Nanobody designs against the DUF6429 domain-containing protein

This site asks a binder to do two jobs at once. The target, a DUF6429 domain-containing protein from unclassified Elusimicrobiota, presents a helix that is greasy along one stripe and acidic beside it. A polar loop lies at one edge and the end of a second helix at another. A binder has to bury aromatic and aliphatic side chains against the stripe while placing positive charge near the acids. Both the structures and the outcomes on this page are computed, not measured: each change in binding reflects how a structure prediction model rates that variant's interface.

Target sequence: MTENDISEDLFEQELSLLLLYLASWTEGKGLAPRAWRNHRFEILRALTAKGYLFDSKGAKSVHLTAEGVAAAKELEKKYRRAADPARL

Starting nanobody (VHH): QVQLVEYGGGSVQAGGYLRLSCVASGSILNLYFAGWYRQAPGKERELVASIFRRGSTNYADSVKGRFTISRDNAKNTVYLQMNSLKPEDTAVYYCAAVWNRNRPALYWGQGTQVTVSS

Predicted starting complex, target first:
Amino acid sequence: MTENDISEDLFEQELSLLLLYLASWTEGKGLAPRAWRNHRFEILRALTAKGYLFDSKGAKSVHLTAEGVAAAKELEKKYRRAADPARL
Amino acid sequence: QVQLVEYGGGSVQAGGYLRLSCVASGSILNLYFAGWYRQAPGKERELVASIFRRGSTNYADSVKGRFTISRDNAKNTVYLQMNSLKPEDTAVYYCAAVWNRNRPALYWGQGTQVTVSS
């Protein structure tokens, strides 16, 4: 059934991964992208458990793993096509 | 298609305040996420403030204590109150929103310029 595609928790996790990616930066030298911890702890923990983030103890930022970046790029395709006026 | 339009930008001296509005063409009752992003020339877009449907808010460290995001469902509007403005806040401000309807999609406004002079 379609209900399993959109649970509120899974939707917030999915969207938060995309938002972390869109606001991420790299410090160069092939380093993993980093993003600020501007999301609920439970969401960051879930994304970390899925292998999408690497979270350093005490840091104000998290790193996106290669799997996290790949997943976020697929989400970007999914979310972008309907909403961006610059993309028809 | 949902449209988002930003209002309330302008020029202000450091220490001043502005209130940005993001008016949606449809109801924001089913709004899952709203956020304000900003981009200064030559810089990456940065998240300034966001609010989820369940009420959780997030702020960039650089604006905590000075900016407040809020929503008014009756006016289909999301606000950013910006107090104690600094020249570093100068940027184009964009609102972004996600509705959880048949297909979630991220919508962006066209942006409004905020200029803070010292």

Numbering runs sequentially along each chain and does not follow an antibody scheme. In the starting design, the binder's F33, F52 and V98 cover the target's F11, L15 and L19. R53 and R54 pair with the target's E8 and D9, N58 reaches the N38–H39 loop, and P104 and L106 meet Y79 on the second helix. The starting design is the first template, and a variant replaces the template only when it is predicted to bind better.

Design 1. R53F/Y107R changes two loops. In CDR2, R53 forms a salt bridge with the target's E8; in CDR3, Y107 only grazes the target's A82. The pair is predicted to be tolerated, with binding about level, and the template stays. F53 keeps a glancing contact with E8, while R107 hydrogen-bonds to the backbone of A83 and lies against it. The new contact may offset the lost charge pair, but the two effects cannot be separated.

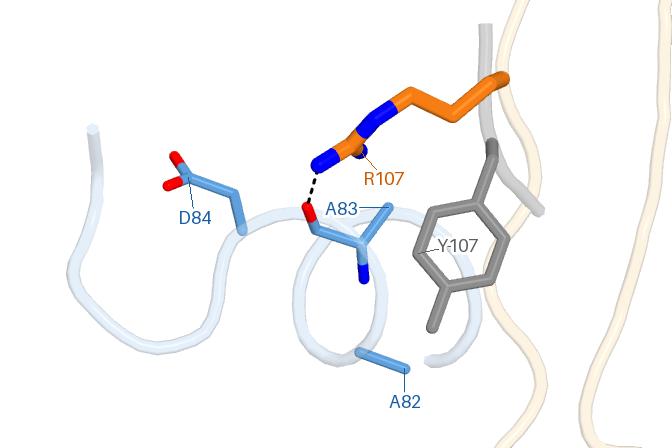
Close-up of Y107R, with the old side chain gray, the new one orange and the target's A82, A83 and D84 blue. The close-ups each come from a single predicted structure, whose polar contacts are dashed; the discussion ignores those that don't recur across predictions.

Design 2. Y107N tests the same CDR3 position alone, where the template's tyrosine makes only that slight contact with the target's A82. Binding is predicted to be essentially unchanged, so the template is kept. N107 has no lasting contact with the target. Little was touching here, so little was probably lost.

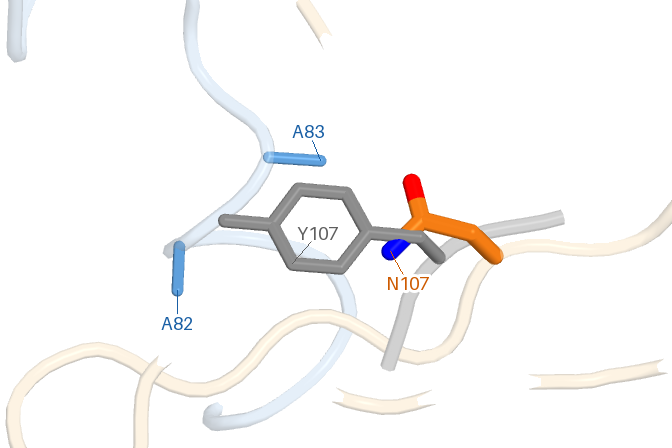
Close-up of Y107N beside the target's A82 and A83.

Design 3. N102Y swaps a small polar CDR3 residue for a large aromatic one. N102 has no stable contact with the target. The substitution is predicted to improve binding, and N102Y becomes part of the template. Y102 just reaches the target's N4. The extra aromatic surface may help, though so light a contact does not fully explain the gain.

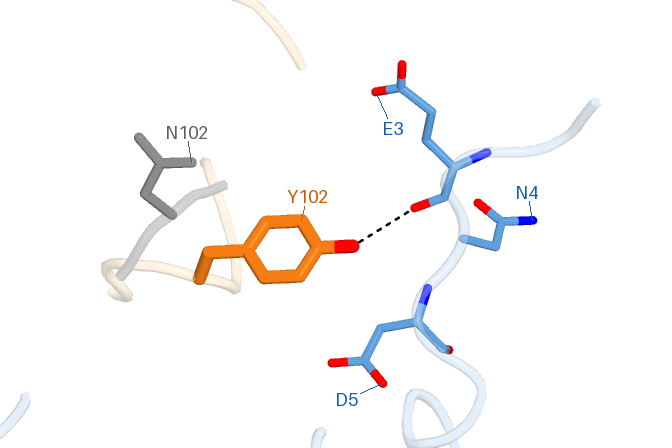
Close-up of N102Y near the target's E3, N4 and D5.

Design 4. F52I alters the middle of CDR2, where F52 lies against the target's F11 and E12. It is predicted to be severely damaging, and the template stands. I52 only brushes E12, and the whole pose shifts: R54 loses its salt bridge with D9 and its contact with E8, and L47 leaves N38. New contacts from Q1 to P85 and from P104 to F11 do not make up for this. Isoleucine is smaller and not aromatic, so it probably covers the greasy stripe poorly.

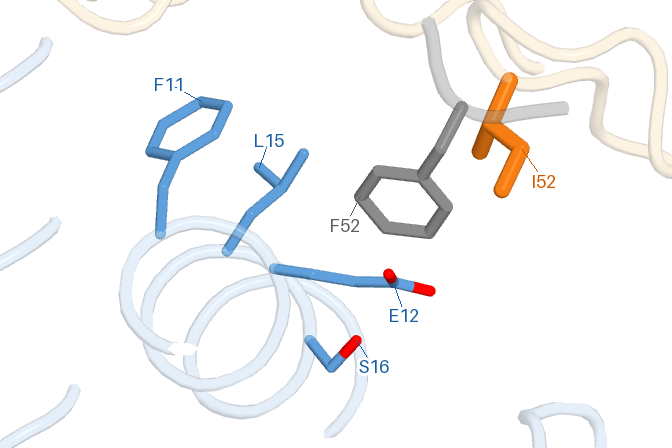
Close-up of F52I with the target's F11, E12, L15 and S16.

Design 5. F52T puts a small polar residue at the same place, again giving up the aromatic contact with the target's F11 and E12. Binding is predicted to be greatly impaired, and the template does not change. T52 holds no stable contact, and the pose moves again. L47 leaves N38, R54 leaves E8 and S56 leaves R40, while P104 gains F11. Threonine likely offers too little nonpolar surface for this spot.

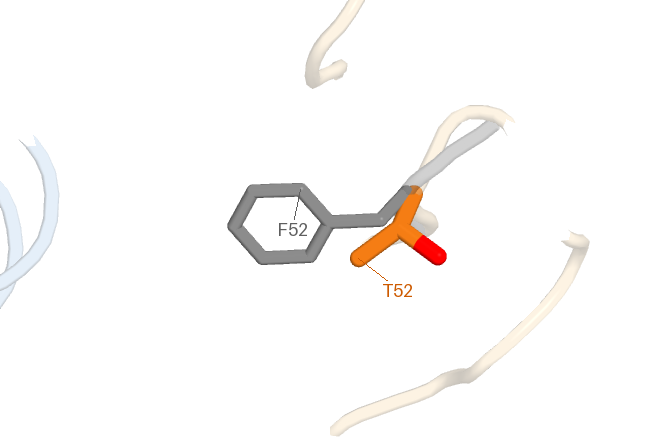
Close-up of F52T, with the old binder laid onto the new pose and no target residue close enough to be drawn.

Design 6. R54L removes a positive charge from CDR2. R54 lies along the target's E8 and forms salt bridges with D9 and E12. The substitution is predicted to impair binding, so the template is retained. L54 still rests on E8, and S56 gains hydrogen bonds to E12 and R40, but leucine cannot pair with the acids. That lost charge is the likely cause.

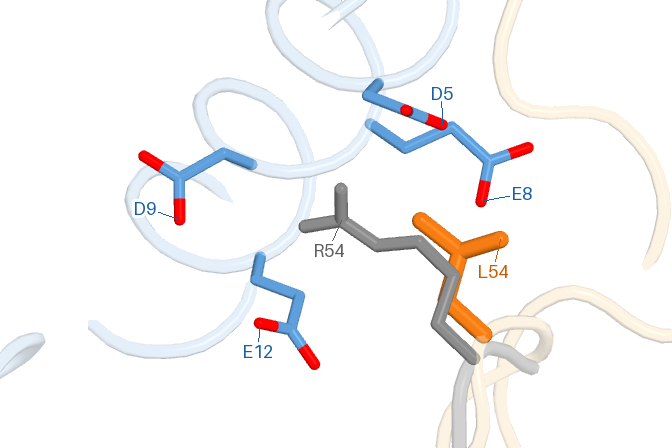
Close-up of R54L among the target's D5, E8, D9 and E12.

Design 7. R54K/N58S keeps the charge at 54 and shortens a side chain further along CDR2. R54 has the contacts just described; N58 lies against the target's H39 and R40 and hydrogen-bonds to the backbone of R40. Together the substitutions are predicted to be damaging, and the template holds. K54 stays on E8 but shows no salt bridge, and S58 only skims N38, H39 and R40. Either loss could contribute, and this design cannot say which matters more.

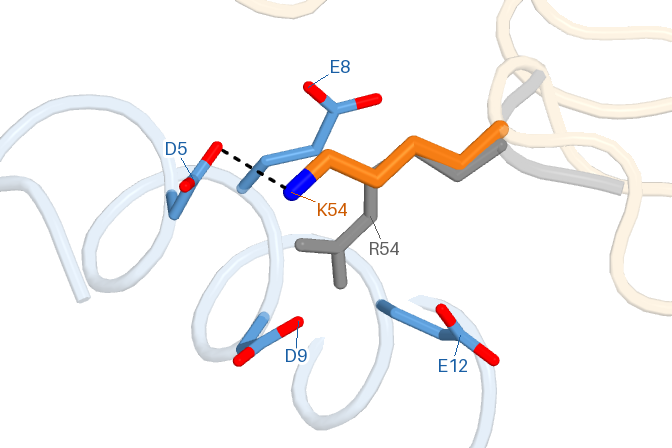
Close-up of R54K among the target's D5, E8, D9 and E12.

Design 8. Y59F/R103Y pairs a change at the end of CDR2 with one in CDR3. Y59 has no lasting contact with the target, and R103 merely grazes A82; in the starting design R103 also sits near the target's R81, a like charge. The pair is predicted to be advantageous, and both substitutions enter the template. F59 lightly touches N38, Y103 touches nothing stably, A105 settles on R81 and W108 on P85. Relief of repulsion around R81 may contribute, but the gain cannot be assigned to either substitution.

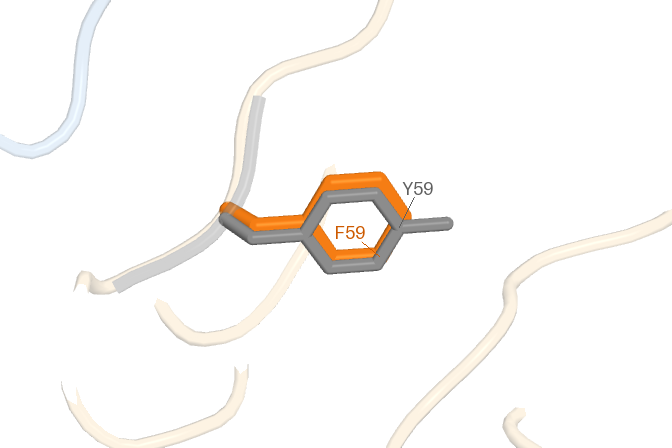
Close-up of Y59F, with no target residue close enough to be drawn.

Design 9. F33I/P104H changes CDR1 and CDR3 together. F33 sits against the target's L15 and L19, and P104 against K78 and Y79. This combination is predicted to impair binding severely, leaving the template as it was. The model places neither new residue reliably, so there are no contacts to interpret. Losing aromatic surface at 33 and nonpolar surface at 104 are both plausible causes, and they remain unseparated.

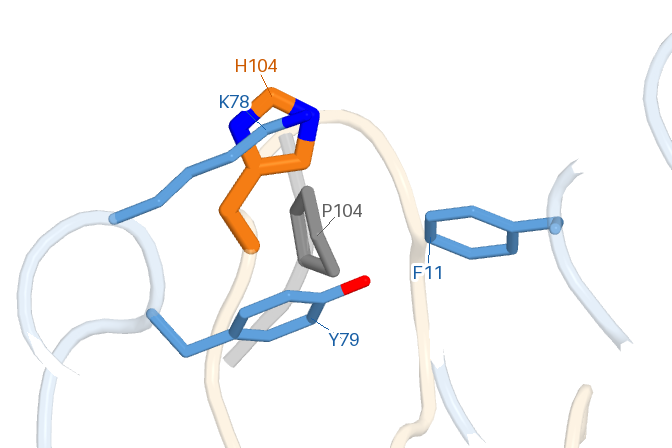
Close-up of P104H near the target's F11, K78 and Y79.

Design 10. L106Y enlarges a CDR3 residue that rests on the target's L19 and Y79 and also pairs with Y79 backbone to backbone. The prediction is strongly damaging, and the template is unchanged. Y106 reaches L18, L22 and Y79, but the backbone pairing is gone. Y32, P104 and A105 gain contacts, whereas F52 leaves F11, R54 loses its salt bridge with E12 and R45 loses the one with D84. The bulkier side chain probably fits less well here than leucine.

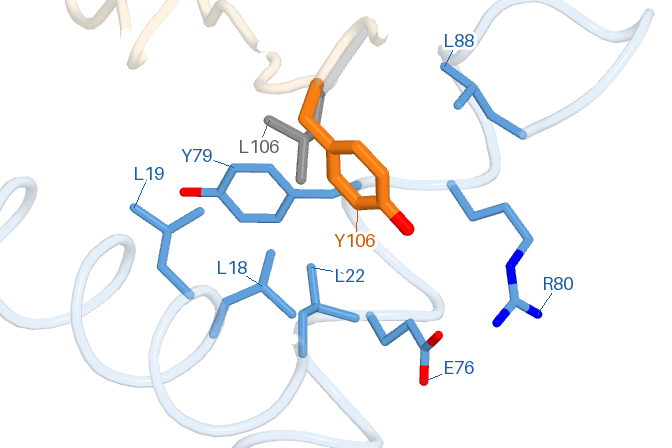
Close-up of L106Y with the target's L18, L19, L22, E76, Y79, R80 and L88.

Design 11. R54K/F59W revisits CDR2. R54 now hydrogen-bonds to the backbone of the target's D5, lies on E8 and forms salt bridges with D9 and E12; F59 lightly touches N38. Binding is predicted to stay about the same, and the template remains. K54 keeps its place on E8 and forms a salt bridge with D5, while W59 touches N38 no more firmly than before. L47, A105 and W108 each lose a contact. The retained charge pair may help to limit the cost.

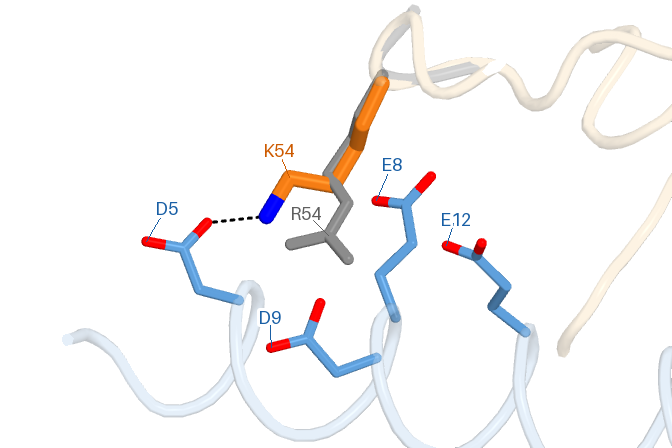
Close-up of R54K, from the R54K/F59W design, among the target's D5, E8, D9 and E12.

Design 12. R54K is made alone, in place of the same arginine with its links to the target's D5, E8, D9 and E12. This time it is predicted to impair binding, and the template is kept. K54 rests on E8 and forms no salt bridge. The missing charge pairs fit the result; F59W may have compensated in the previous design, though its contacts do not show how.

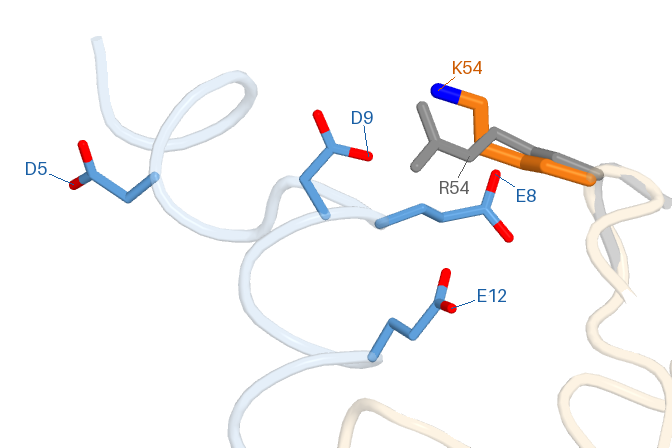
Close-up of R54K as a single substitution, among the target's D5, E8, D9 and E12.

Design 13. N100S trims a CDR3 residue that has no stable contact with the target. It is predicted to be tolerated, with no real change, and the template stays. S100 makes no lasting contact either, although A105 lets go of R81. A position this far from the target probably has little direct influence.

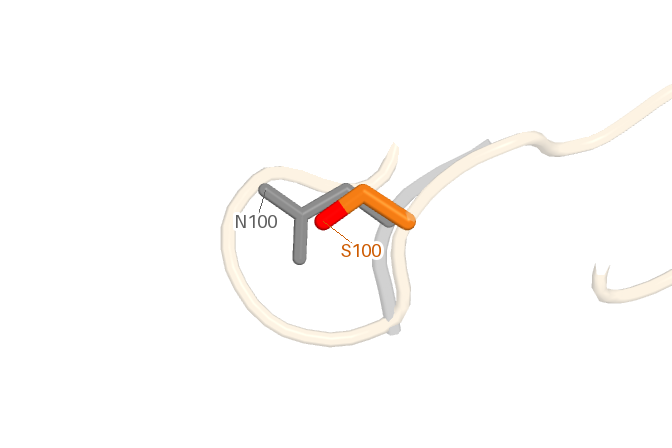
Close-up of N100S, with no target residue close enough to be drawn.

Design 14. Y102Q replaces the CDR3 tyrosine, which lightly touches the target's N4, with a polar, non-aromatic residue. Binding is predicted to be impaired, so the tyrosine remains in the template. Q102 has no lasting contact, and nearby contacts go too: Y32 with E8, R101 with N4 and A105 with R81. The aromatic ring may support its neighbors more than it grips the target.

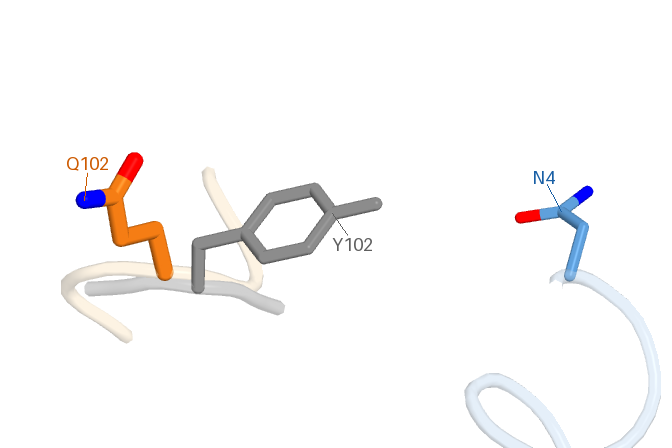
Close-up of Y102Q near the target's N4.

Design 15. A34G removes a methyl group in CDR1, at a residue with no stable contact to the target. The substitution is predicted to improve binding and joins the template. G34 touches nothing either, and some contacts disappear: R45 with D84, R54 with the backbone of D5, and W108 with P85. The contacts do not explain this gain.

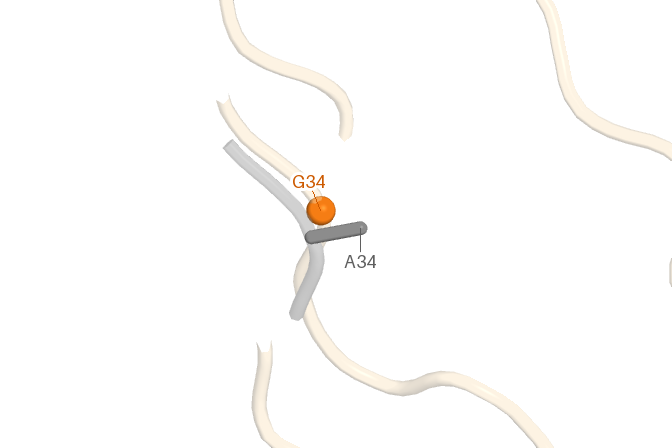
Close-up of A34G, with no target residue close enough to be drawn.

Design 16. T57I puts a greasy side chain in CDR2 where threonine just touches the target's R40. It is predicted to be damaging, and the template is unchanged. I57 makes no stable contact. F52 gains L15 and S56 gains a hydrogen bond to E12, but R54 gives up its salt bridges with D9 and E12. Those lost charge pairs are the likeliest reason.

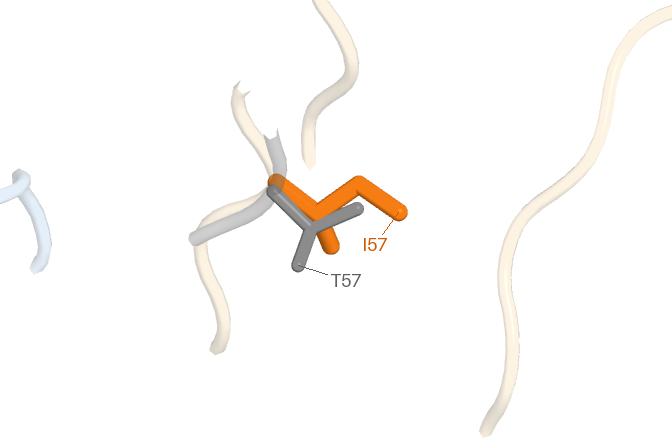
Close-up of T57I, with no target residue close enough to be drawn.

Design 17. S56H/N100S combines a larger CDR2 side chain with the CDR3 trim. S56 hydrogen-bonds to the target's R40 and rests on it; N100 has no stable contact. The pair is predicted to be neutral, and the template stands. H56 keeps R40 and adds a hydrogen bond to E12, S100 stays free, and R54 regains the backbone of D5. The added polar contacts bring no visible benefit.

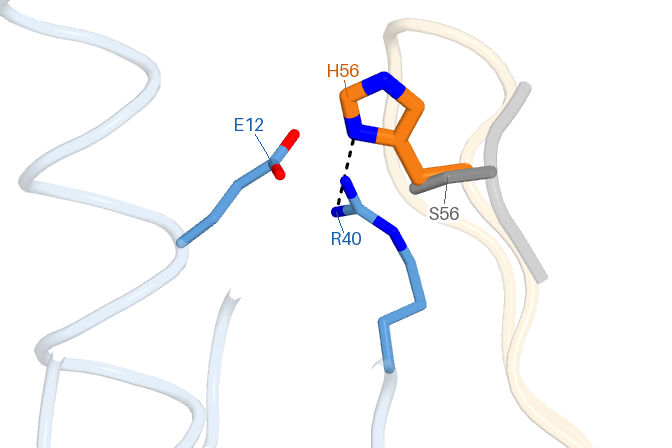
Close-up of S56H with the target's E12 and R40.

The best design overall is therefore design 15, which carries A34G, Y59F, N102Y and R103Y. It is predicted to bind far better than the starting design, and its modelled interface is confident.

Final sequence: QVQLVEYGGGSVQAGGYLRLSCVASGSILNLYFGGWYRQAPGKERELVASIFRRGSTNFADSVKGRFTISRDNAKNTVYLQMNSLKPEDTAVYYCAAVWNRYYPALYWGQGTQVTVSS

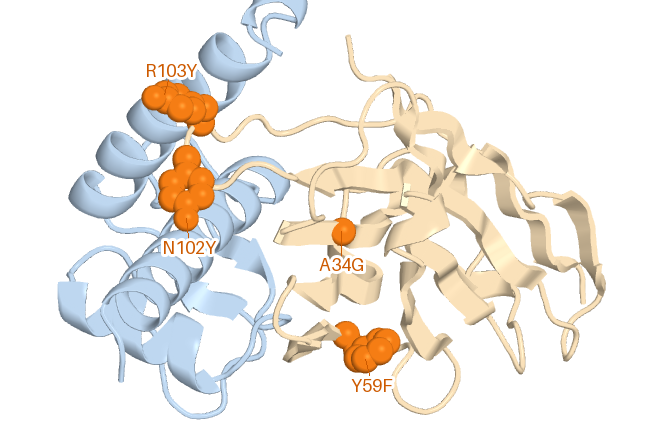
The whole final complex, with the target pale blue, the binder pale orange and the side chains that differ from the start shown as orange spheres.

What this target wants from a binder, as far as the predictions go, is a greasy core flanked by well-placed positive charge. They favor phenylalanine at 52 against F11 and E12, since both smaller replacements fail badly, and leucine at 106 against L19 and Y79, where tyrosine costs a great deal. F33 and P104 are best kept, although they were only changed together. At 54 the predictions favor arginine facing D9 and E12: leucine and lysine are each worse alone, and lysine holds level only alongside F59W. Tyrosine suits 102 better than asparagine or glutamine, and threonine suits 57 better than isoleucine. Glycine at 34 is favored without a clear reason, as is the pair F59 and Y103, whose shares are unknown. Positions 100 and 107 look permissive, and 56 accepted histidine alongside N100S. The need for R53 and N58 remains unsettled, because each was changed only with a partner. The main things to avoid are shrinking the aromatic core, giving up charge opposite the acids, and crowding the leucine at 106.